Student: The target is the YaaL family protein from Bittarella massiliensis: MEAIIKARASARDWLRRAKGEEQPSDLEQILGDIARTNDELAAAVNRFNFSCDDLLIDAAAFEMQALESRLAFLYRKAKEKGLHIGAQG

The starting nanobody, numbered sequentially like the target, is: DVQLVESGGGLVQPGGSLRLSCAASGDIRSNPMLGWYRQAPGKQRELVATIINKILTLYADSVKGRFTISRDNAKNTVYLQMNSLRPEDTAVYYCNAARTTSGGGLVLYWGQGTLVTVSS

Predicted complex (target, then binder):
């Protein structure tokens, strides 16, 4: 519901030229999801690097795999929109 | 709120180069995504390049190999180096910042725009 409301509102918000209130496009939502997923992955990597409990390390490894798959999906969506990943740093 | 100030636009011949700069200030401790969009007359605004988490860069396929986005973290400034410019690159270029929210949303901030004209 919220995403549908945002999508329908974004054309009308165009005229209000935002001080941070313009509704994001589908592409901008994909970029935001990439950013959030990368932040989650960084946090999972930190938990994996903990050395105090093997079960927590195992849980973090599974989280990393899931987040990497989600990133692959999001990168595919970005490529469908005419984007490509630049040189890795 | 995030404030963005662009500079570097102008008139250039095809095949030429320009470097755009965008200084970001305000509530930037959340490390927002920084990037460049452009809007040509009669067209919709389109993403040109963005840098996510200071590391990941994405580019529109139309600028592949010609444009490079970079960020100077000490100055909180993002740059767009535009090489091998073509008339179809003529547009107003907007700096953009996008901040993710805890509710899964996105807050967008825009600069005033800088005009790039590529013509003979």
């Amino acid at each position: 519901m919220e995403a549908i409301i945002k999508a329908r509102a974004s054309a009308r918000d165009w005229l209000r030229r935002a001080k941070g209130e313009e509704q994001p496009s589908d592409l901008e939502q994909i970029l935001g999801d990439i950013a959030r997923t990368n932040d989650e992955l960084a946090a999972a990597v930190n938990r994996f690097n903990f050395s105090c409990d093997d079960l927590l390390i195992d849980a973090a490894a599974f989280e990393m795999q899931a987040l990497e798959s989600r990133l692959a999906f999001l990168y595919r969506k970005a490529k469908e929109k005419g984007l490509h990943i630049g040189a890795q740093g | 709120d995030v404030q963005l100030v662009e500079s570097g636009g102008g008139l250039v011949q095809p095949g030429g180069s320009l470097r755009l700069s965008c200084a970001a200030s305000g509530d930037i401790r959340s490390n927002p995504m920084l990037g460049w969009y452009r809007q040509a007359p009669g067209k919709q605004r389109e993403l040109v390049a963005t840098i996510i988490n200071k590391i990941l860069t994405l580019y529109a396929d139309s600028v592949k190999g010609r444009f490079t986005i970079s960020r100077d973290n000490a100055k909180n400034t993002v740059y767009l180096q535009m090489n091998s410019l073509r008339p179809e690159d003529t547009a107003v270029y907007y700096c953009n910042a996008a901040r993710t929210t805890s509710g899964g949303g996105l807050v967008l901030y825009w600069g005033q725009g800088t005009l790039v004209t590529v013509s003979s």

Tutor: All structures and outcomes here are computed predictions, untested by experiment.

Student: The first trial is Y109N. The binder's Tyr109, in CDR3, only grazes target Gly20. What happens?

Tutor: The modelled interface deteriorates. Asn109 finds no steady partner, and neighboring binder Trp110 loses its hydrogen bond to target Glu22. The tyrosine may help position this stretch.

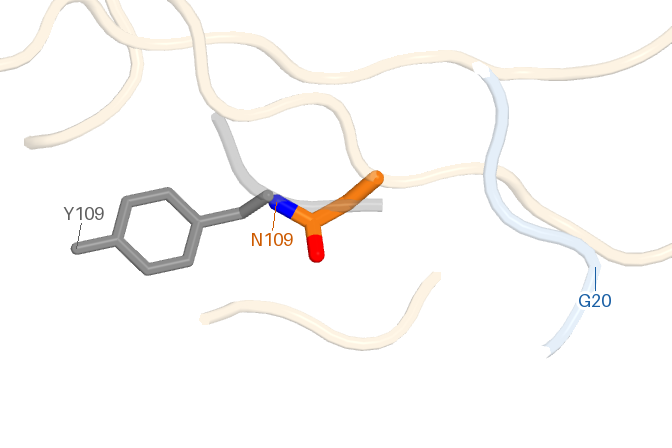
Y109N near target Gly20, with old side chains gray, new ones orange and target residues blue. Dashes in these pictures mark polar contacts in a single prediction; a bond that most other predictions lack is treated as absent in the text.

Student: What about I52W/T57N, in CDR2? Ile52 packs against target Ile34 and Ala35, while Thr57 pairs backbones with target Gly86.

Tutor: This is computed to be strongly unfavorable, leaving no reliable binding arrangement. Tryptophan may crowd the target helix, but either replacement could be responsible.

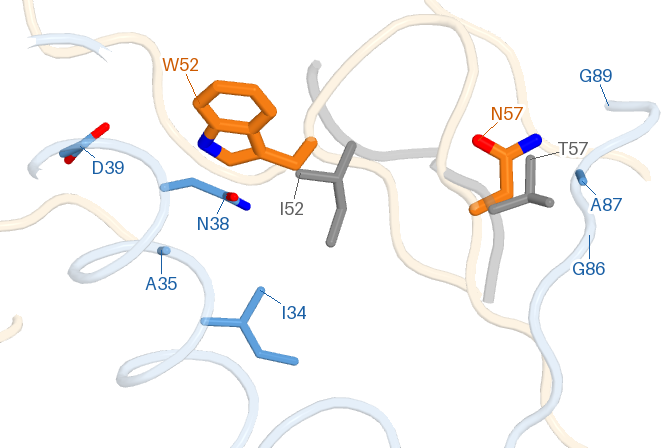
I52W/T57N with target Ile34, Ala35 and Gly86.

Student: Next comes G105N/L108S, in CDR3. Gly105's backbone hydrogen-bonds to target Arg36, and Leu108 rests on target Pro24.

Tutor: The modelled interface is about as good as before, so the starting design stays. The binder shifts: Asn105 hydrogen-bonds to target Glu21, Ser108 has no lasting contact, and the loop's backbone bonds to Arg36 disappear. Gains and losses seem to cancel.

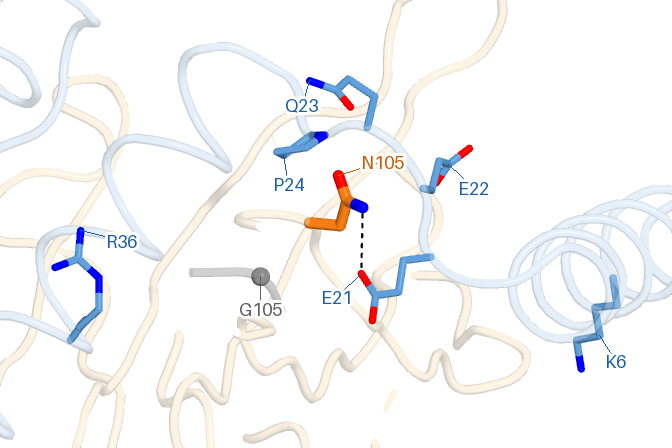
G105N with target Glu21, Glu22 and Arg36.

Student: And T50L? Thr50, in CDR2, lies against target Leu31.

Tutor: The modelled interface deteriorates sharply, and no dependable placement emerges. Leucine suits a greasy neighbor chemically, so shape may be the problem: it branches farther from the backbone than threonine.

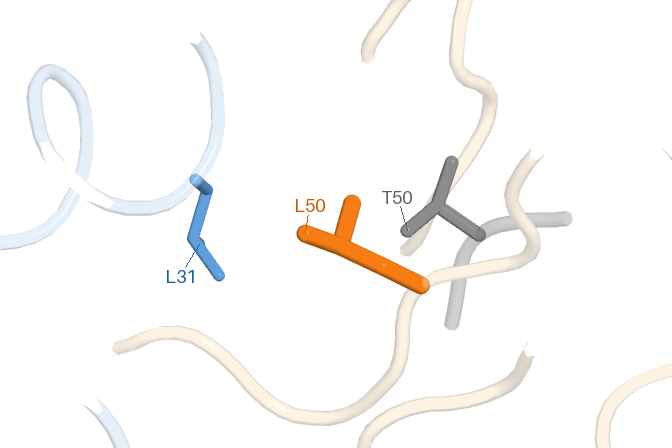
T50L beside target Leu31.

Student: How does L58F fare? Leu58, in CDR2, brushes target Leu31, Ala78, Leu83, His84 and Gly86.

Tutor: The prediction is essentially unchanged, and the replacement is not kept. Phe58 packs against target Leu31, Ile34, Tyr75 and Ile85, but binder Ile52 loses Ile34, perhaps offsetting the gain.

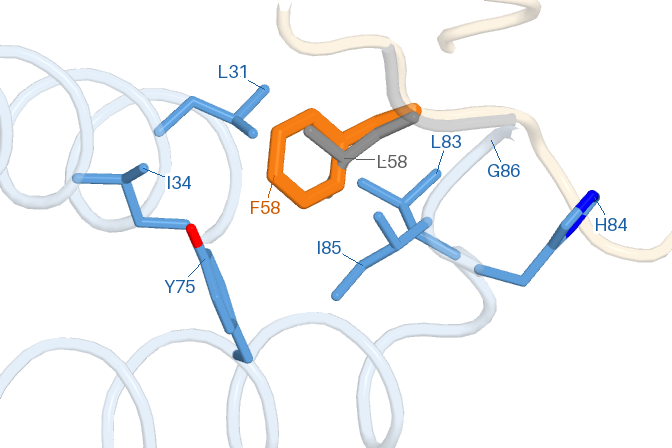
L58F among target Leu31, Ile34, Tyr75 and Ile85.

Student: Then G105W/V107E? Gly105 has its backbone bond to target Arg36, and Val107 skims target Gly20.

Tutor: The pair is computed to be highly unfavorable, with no credible complex. Tryptophan's bulk or glutamate's charge near an acidic stretch of the target could be responsible.

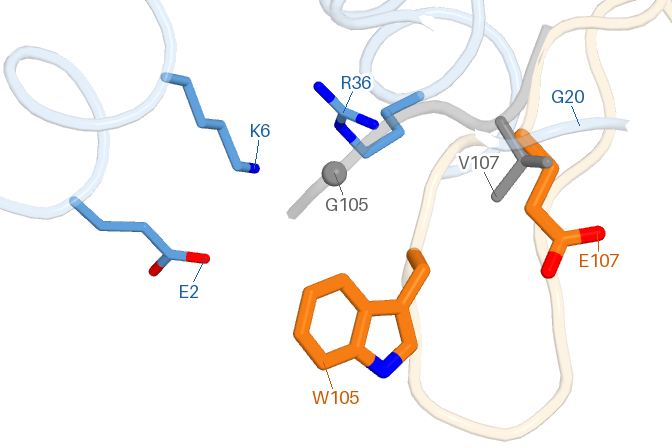
G105W/V107E laid onto the earlier pose, with target Gly20 and Arg36.

Student: What of L58A/L106R? Leu58 lightly touches target Leu31 and Leu83, among others, and CDR3's Leu106 packs on target Pro24 and Glu28.

Tutor: A large deterioration follows, and the model cannot place the binder confidently. Alanine may leave a hydrophobic gap, or arginine may fit poorly despite the nearby glutamate.

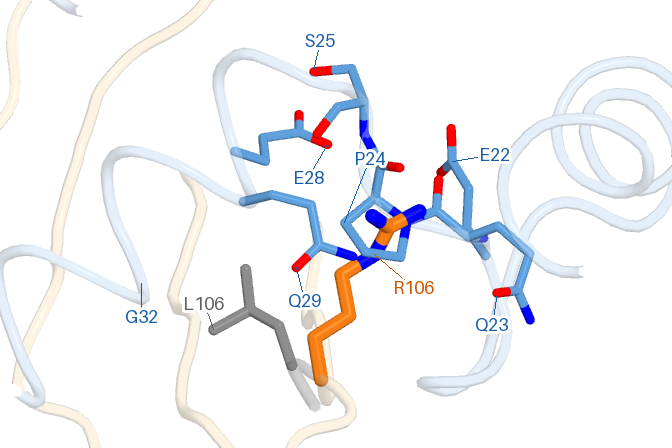
L106R laid onto the earlier pose, with target Pro24 and Glu28.

Student: G105R/L108F again replaces the residues touching target Arg36 and Pro24. How does it go?

Tutor: The modelled interface deteriorates. Phe108 packs on target Glu28, but Arg105 has no stable partner. Binder Gly104 and Trp110 also lose their hydrogen bonds to target Arg36 and Glu22, which may explain the decline.

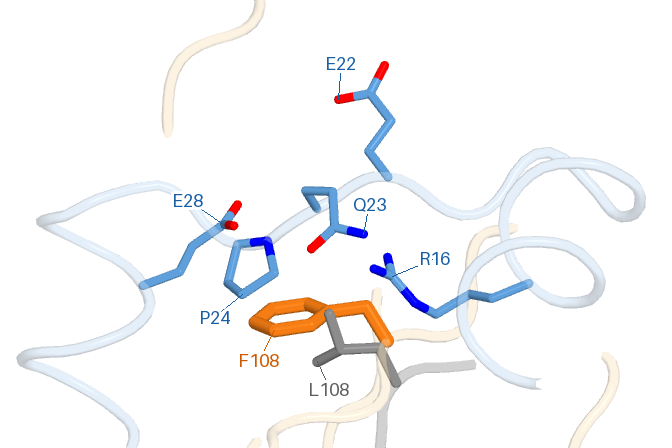
L108F with target Pro24 and Glu28.

Student: And Y59E? Tyr59, in CDR2, hydrogen-bonds through its backbone to target His84 and packs on His84 and Gly86.

Tutor: The computed result holds level, so tyrosine stays. Glu59 preserves those contacts and adds a hydrogen bond to His84. Backbone pairing probably matters more here than the ring.

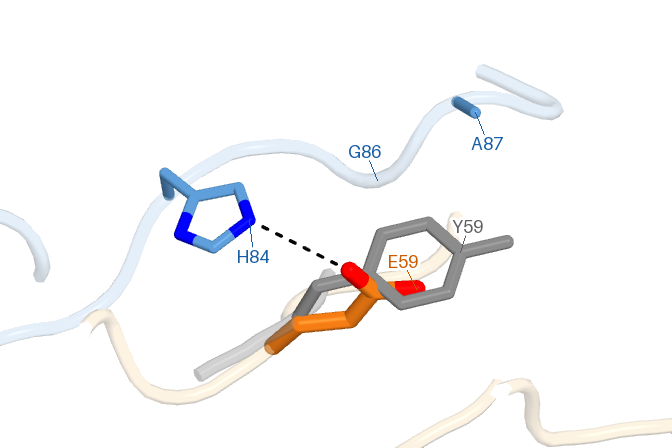
Y59E beside target His84 and Gly86.

Student: What about I52Y/G105F? Ile52 contacts target Ile34 and Ala35, and Gly105 bonds to target Arg36.

Tutor: It is computed to be very unfavorable, with no trustworthy pose. Both trials with a ring at 52 end this way, suggesting limited room, though each includes another replacement.

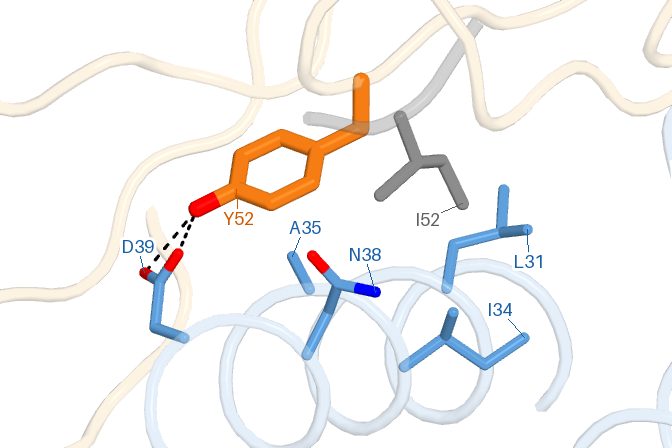
I52Y with target Ile34 and Ala35.

Student: Next is T57I, at the residue pairing backbones with target Gly86.

Tutor: The modelled interface improves, making this the best design so far. Ile57 keeps the pairing and packs along target Gly86, Ala87 and Gln88. Nearby, binder Ile52 gains target Leu31, and binder Leu58 gains target Ile85. Isoleucine retains threonine's strand-friendly branching while adding nonpolar surface, which may seat CDR2 more snugly.

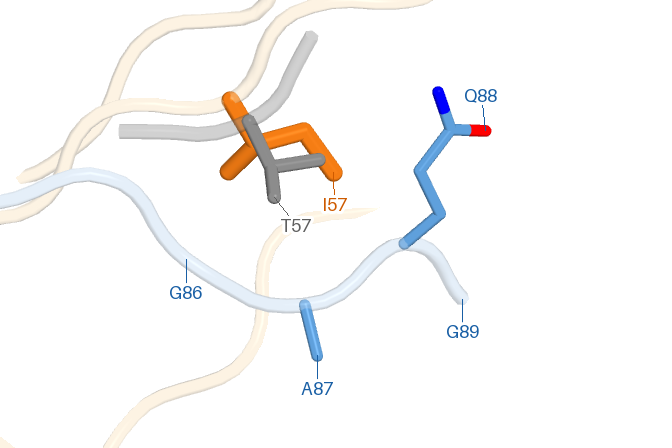
T57I along target Gly86, Ala87 and Gln88.

Student: On that design, what does L56I/T100Y do? CDR2's Leu56 touches target Tyr75 and Ile85, and CDR3's Thr100 touches target Gly32 and Arg36.

Tutor: This is computed to be favorable, and both replacements carry forward. Ile56 packs on target Ile34, Asn38 and Tyr75. Tyr100 lies against target Ala35, Arg36 and Asp39, hydrogen-bonding to the aspartate, while binder Asn53 gains a bond to target Asn38. Fuller coverage of the helix probably helps, but the credit cannot be divided.

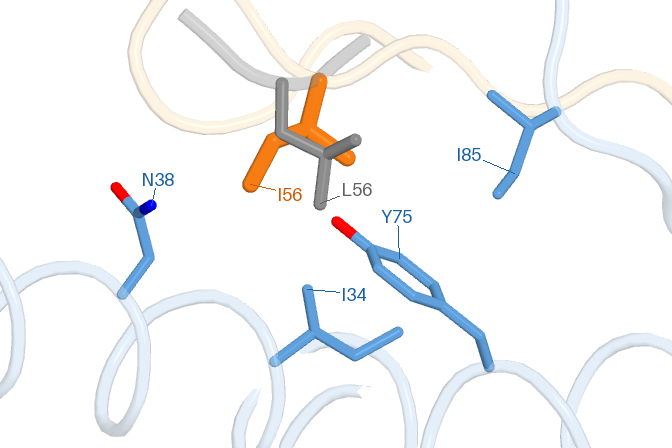
L56I with target Ile34, Asn38 and Tyr75.

Student: And M33L? Met33, in CDR1, covers target Leu31, Gly32 and Ala35.

Tutor: The modelled interface stays comparable, and methionine remains. Leu33 reaches only Leu31 and a few other contacts change, so this position seems to tolerate a shorter hydrophobic side chain.

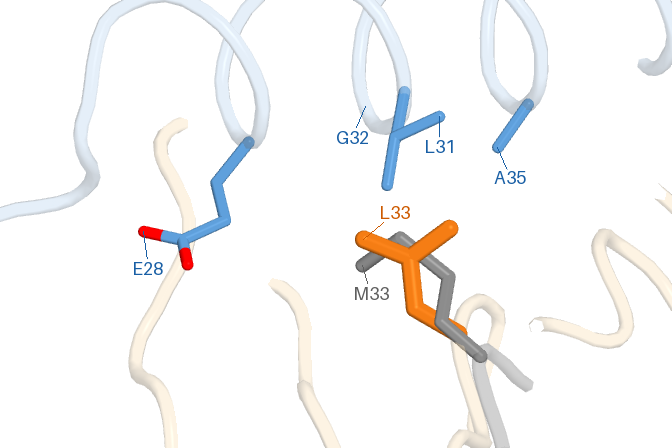
M33L with target Leu31, Gly32 and Ala35.

Student: What about N53F/Y109R? CDR2's Asn53 hydrogen-bonds to target Asn38, Asp39 and the Ala35 backbone, while Tyr109 has no regular partner.

Tutor: The combination is computed to be unfavorable. Phe53 packs on Ala35 and Asn38, and Arg109 merely brushes target Gly20. Losing asparagine's hydrogen bonds is a plausible cost, though losing Tyr109 also hurt earlier.

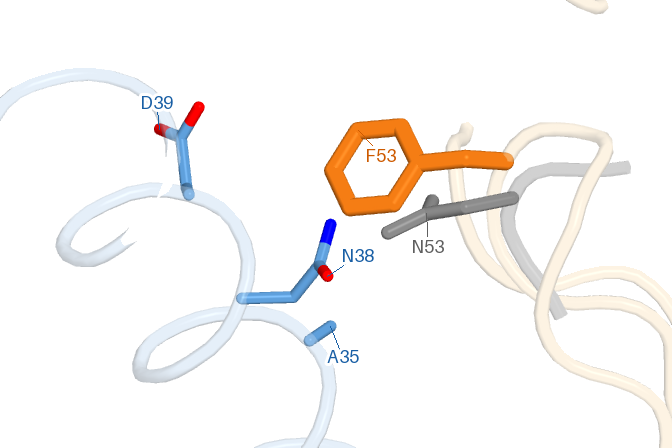
N53F with target Ala35, Asn38 and Asp39.

Student: Then L58Y/L108G? Leu58 now rests on target Ile85, and Leu108 on target Glu28.

Tutor: The modelled interface deteriorates severely, with no convincing arrangement left. Phenylalanine was tolerated at 58, so tyrosine's hydroxyl may suit these hydrophobic surroundings poorly. Alternatively, glycine may loosen CDR3.

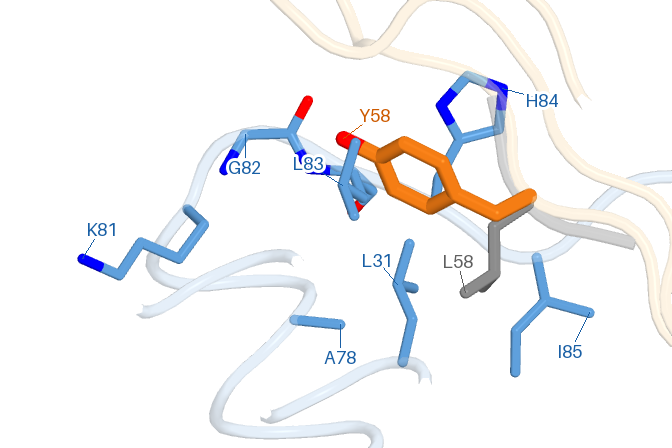
L58Y laid onto the earlier pose, with target Leu31, Leu83 and Ile85.

Student: How about I57T/V107E? Ile57 bonds to target Gly86 and packs from there to Gln88, whereas Val107 has no persistent contact.

Tutor: The modelled interface deteriorates. Thr57 keeps the backbone bond but loses the packing, and Glu107 sits near the like-charged target Glu21. Undoing the helpful T57I likely costs something, and repulsion may add to it.

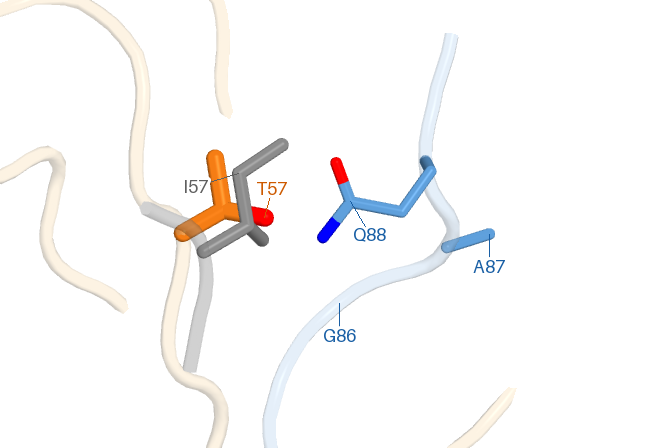
I57T along target Gly86, Ala87 and Gln88.

Student: And T50I/L106N? Thr50 touches target Leu31, and Leu106 touches target Pro24 and Glu28.

Tutor: The modelled interface improves, and both are kept. Ile50 packs on Leu31, and Asn106 hydrogen-bonds to Glu28's backbone. Unlike leucine, isoleucine branches where threonine does, which may explain its fit. Either replacement could supply the gain.

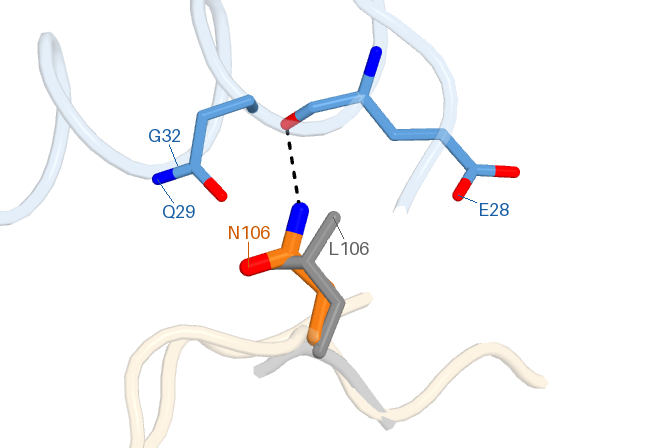
L106N with target Glu28, Gln29 and Gly32, the old binder laid onto the new pose.

Student: Which design is best overall?

Tutor: The one carrying T50I/L56I/T57I/T100Y/L106N, whose interface is confidently predicted and computed to be far more favorable than the starting one: DVQLVESGGGLVQPGGSLRLSCAASGDIRSNPMLGWYRQAPGKQRELVAIIINKIIILYADSVKGRFTISRDNAKNTVYLQMNSLRPEDTAVYYCNAARYTSGGGNVLYWGQGTLVTVSS

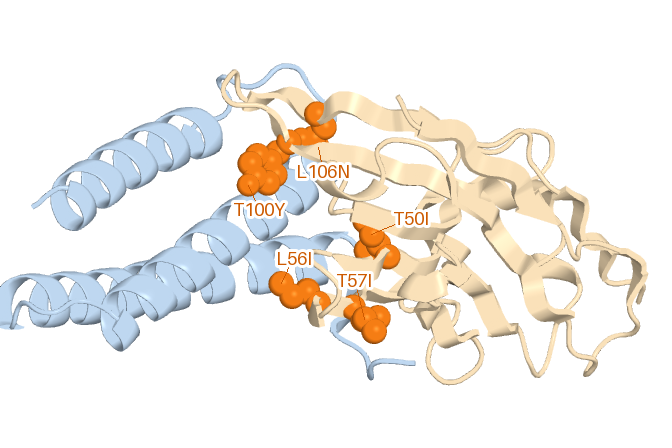
The final complex, with the target pale blue, the binder pale orange and side chains differing from the start as orange spheres.

Student: What does this target want from a binder?

Tutor: The predictions favor hydrophobic cover for target Leu31, Ile34, Ala35, Tyr75 and Ile85, supplied by binder Met33, Leu58 and isoleucines at 50, 52 and 56. They also favor backbone pairing from binder 57, 59 and 61 to target Gly86, His84 and Gly82, with isoleucine preferred over threonine at 57.

Around this core, the best model uses hydrogen-bonding side chains: binder Asn53 for target Asn38 and Asp39, Tyr100 for Asp39, and Asn106 for the Glu28 backbone.

The predictions argue against leucine at 50 and asparagine at 109. Less certainly, since these come only in pairs, they disfavor rings at 52, phenylalanine at 53, alanine or tyrosine at 58, large residues at 105 and glutamate at 107.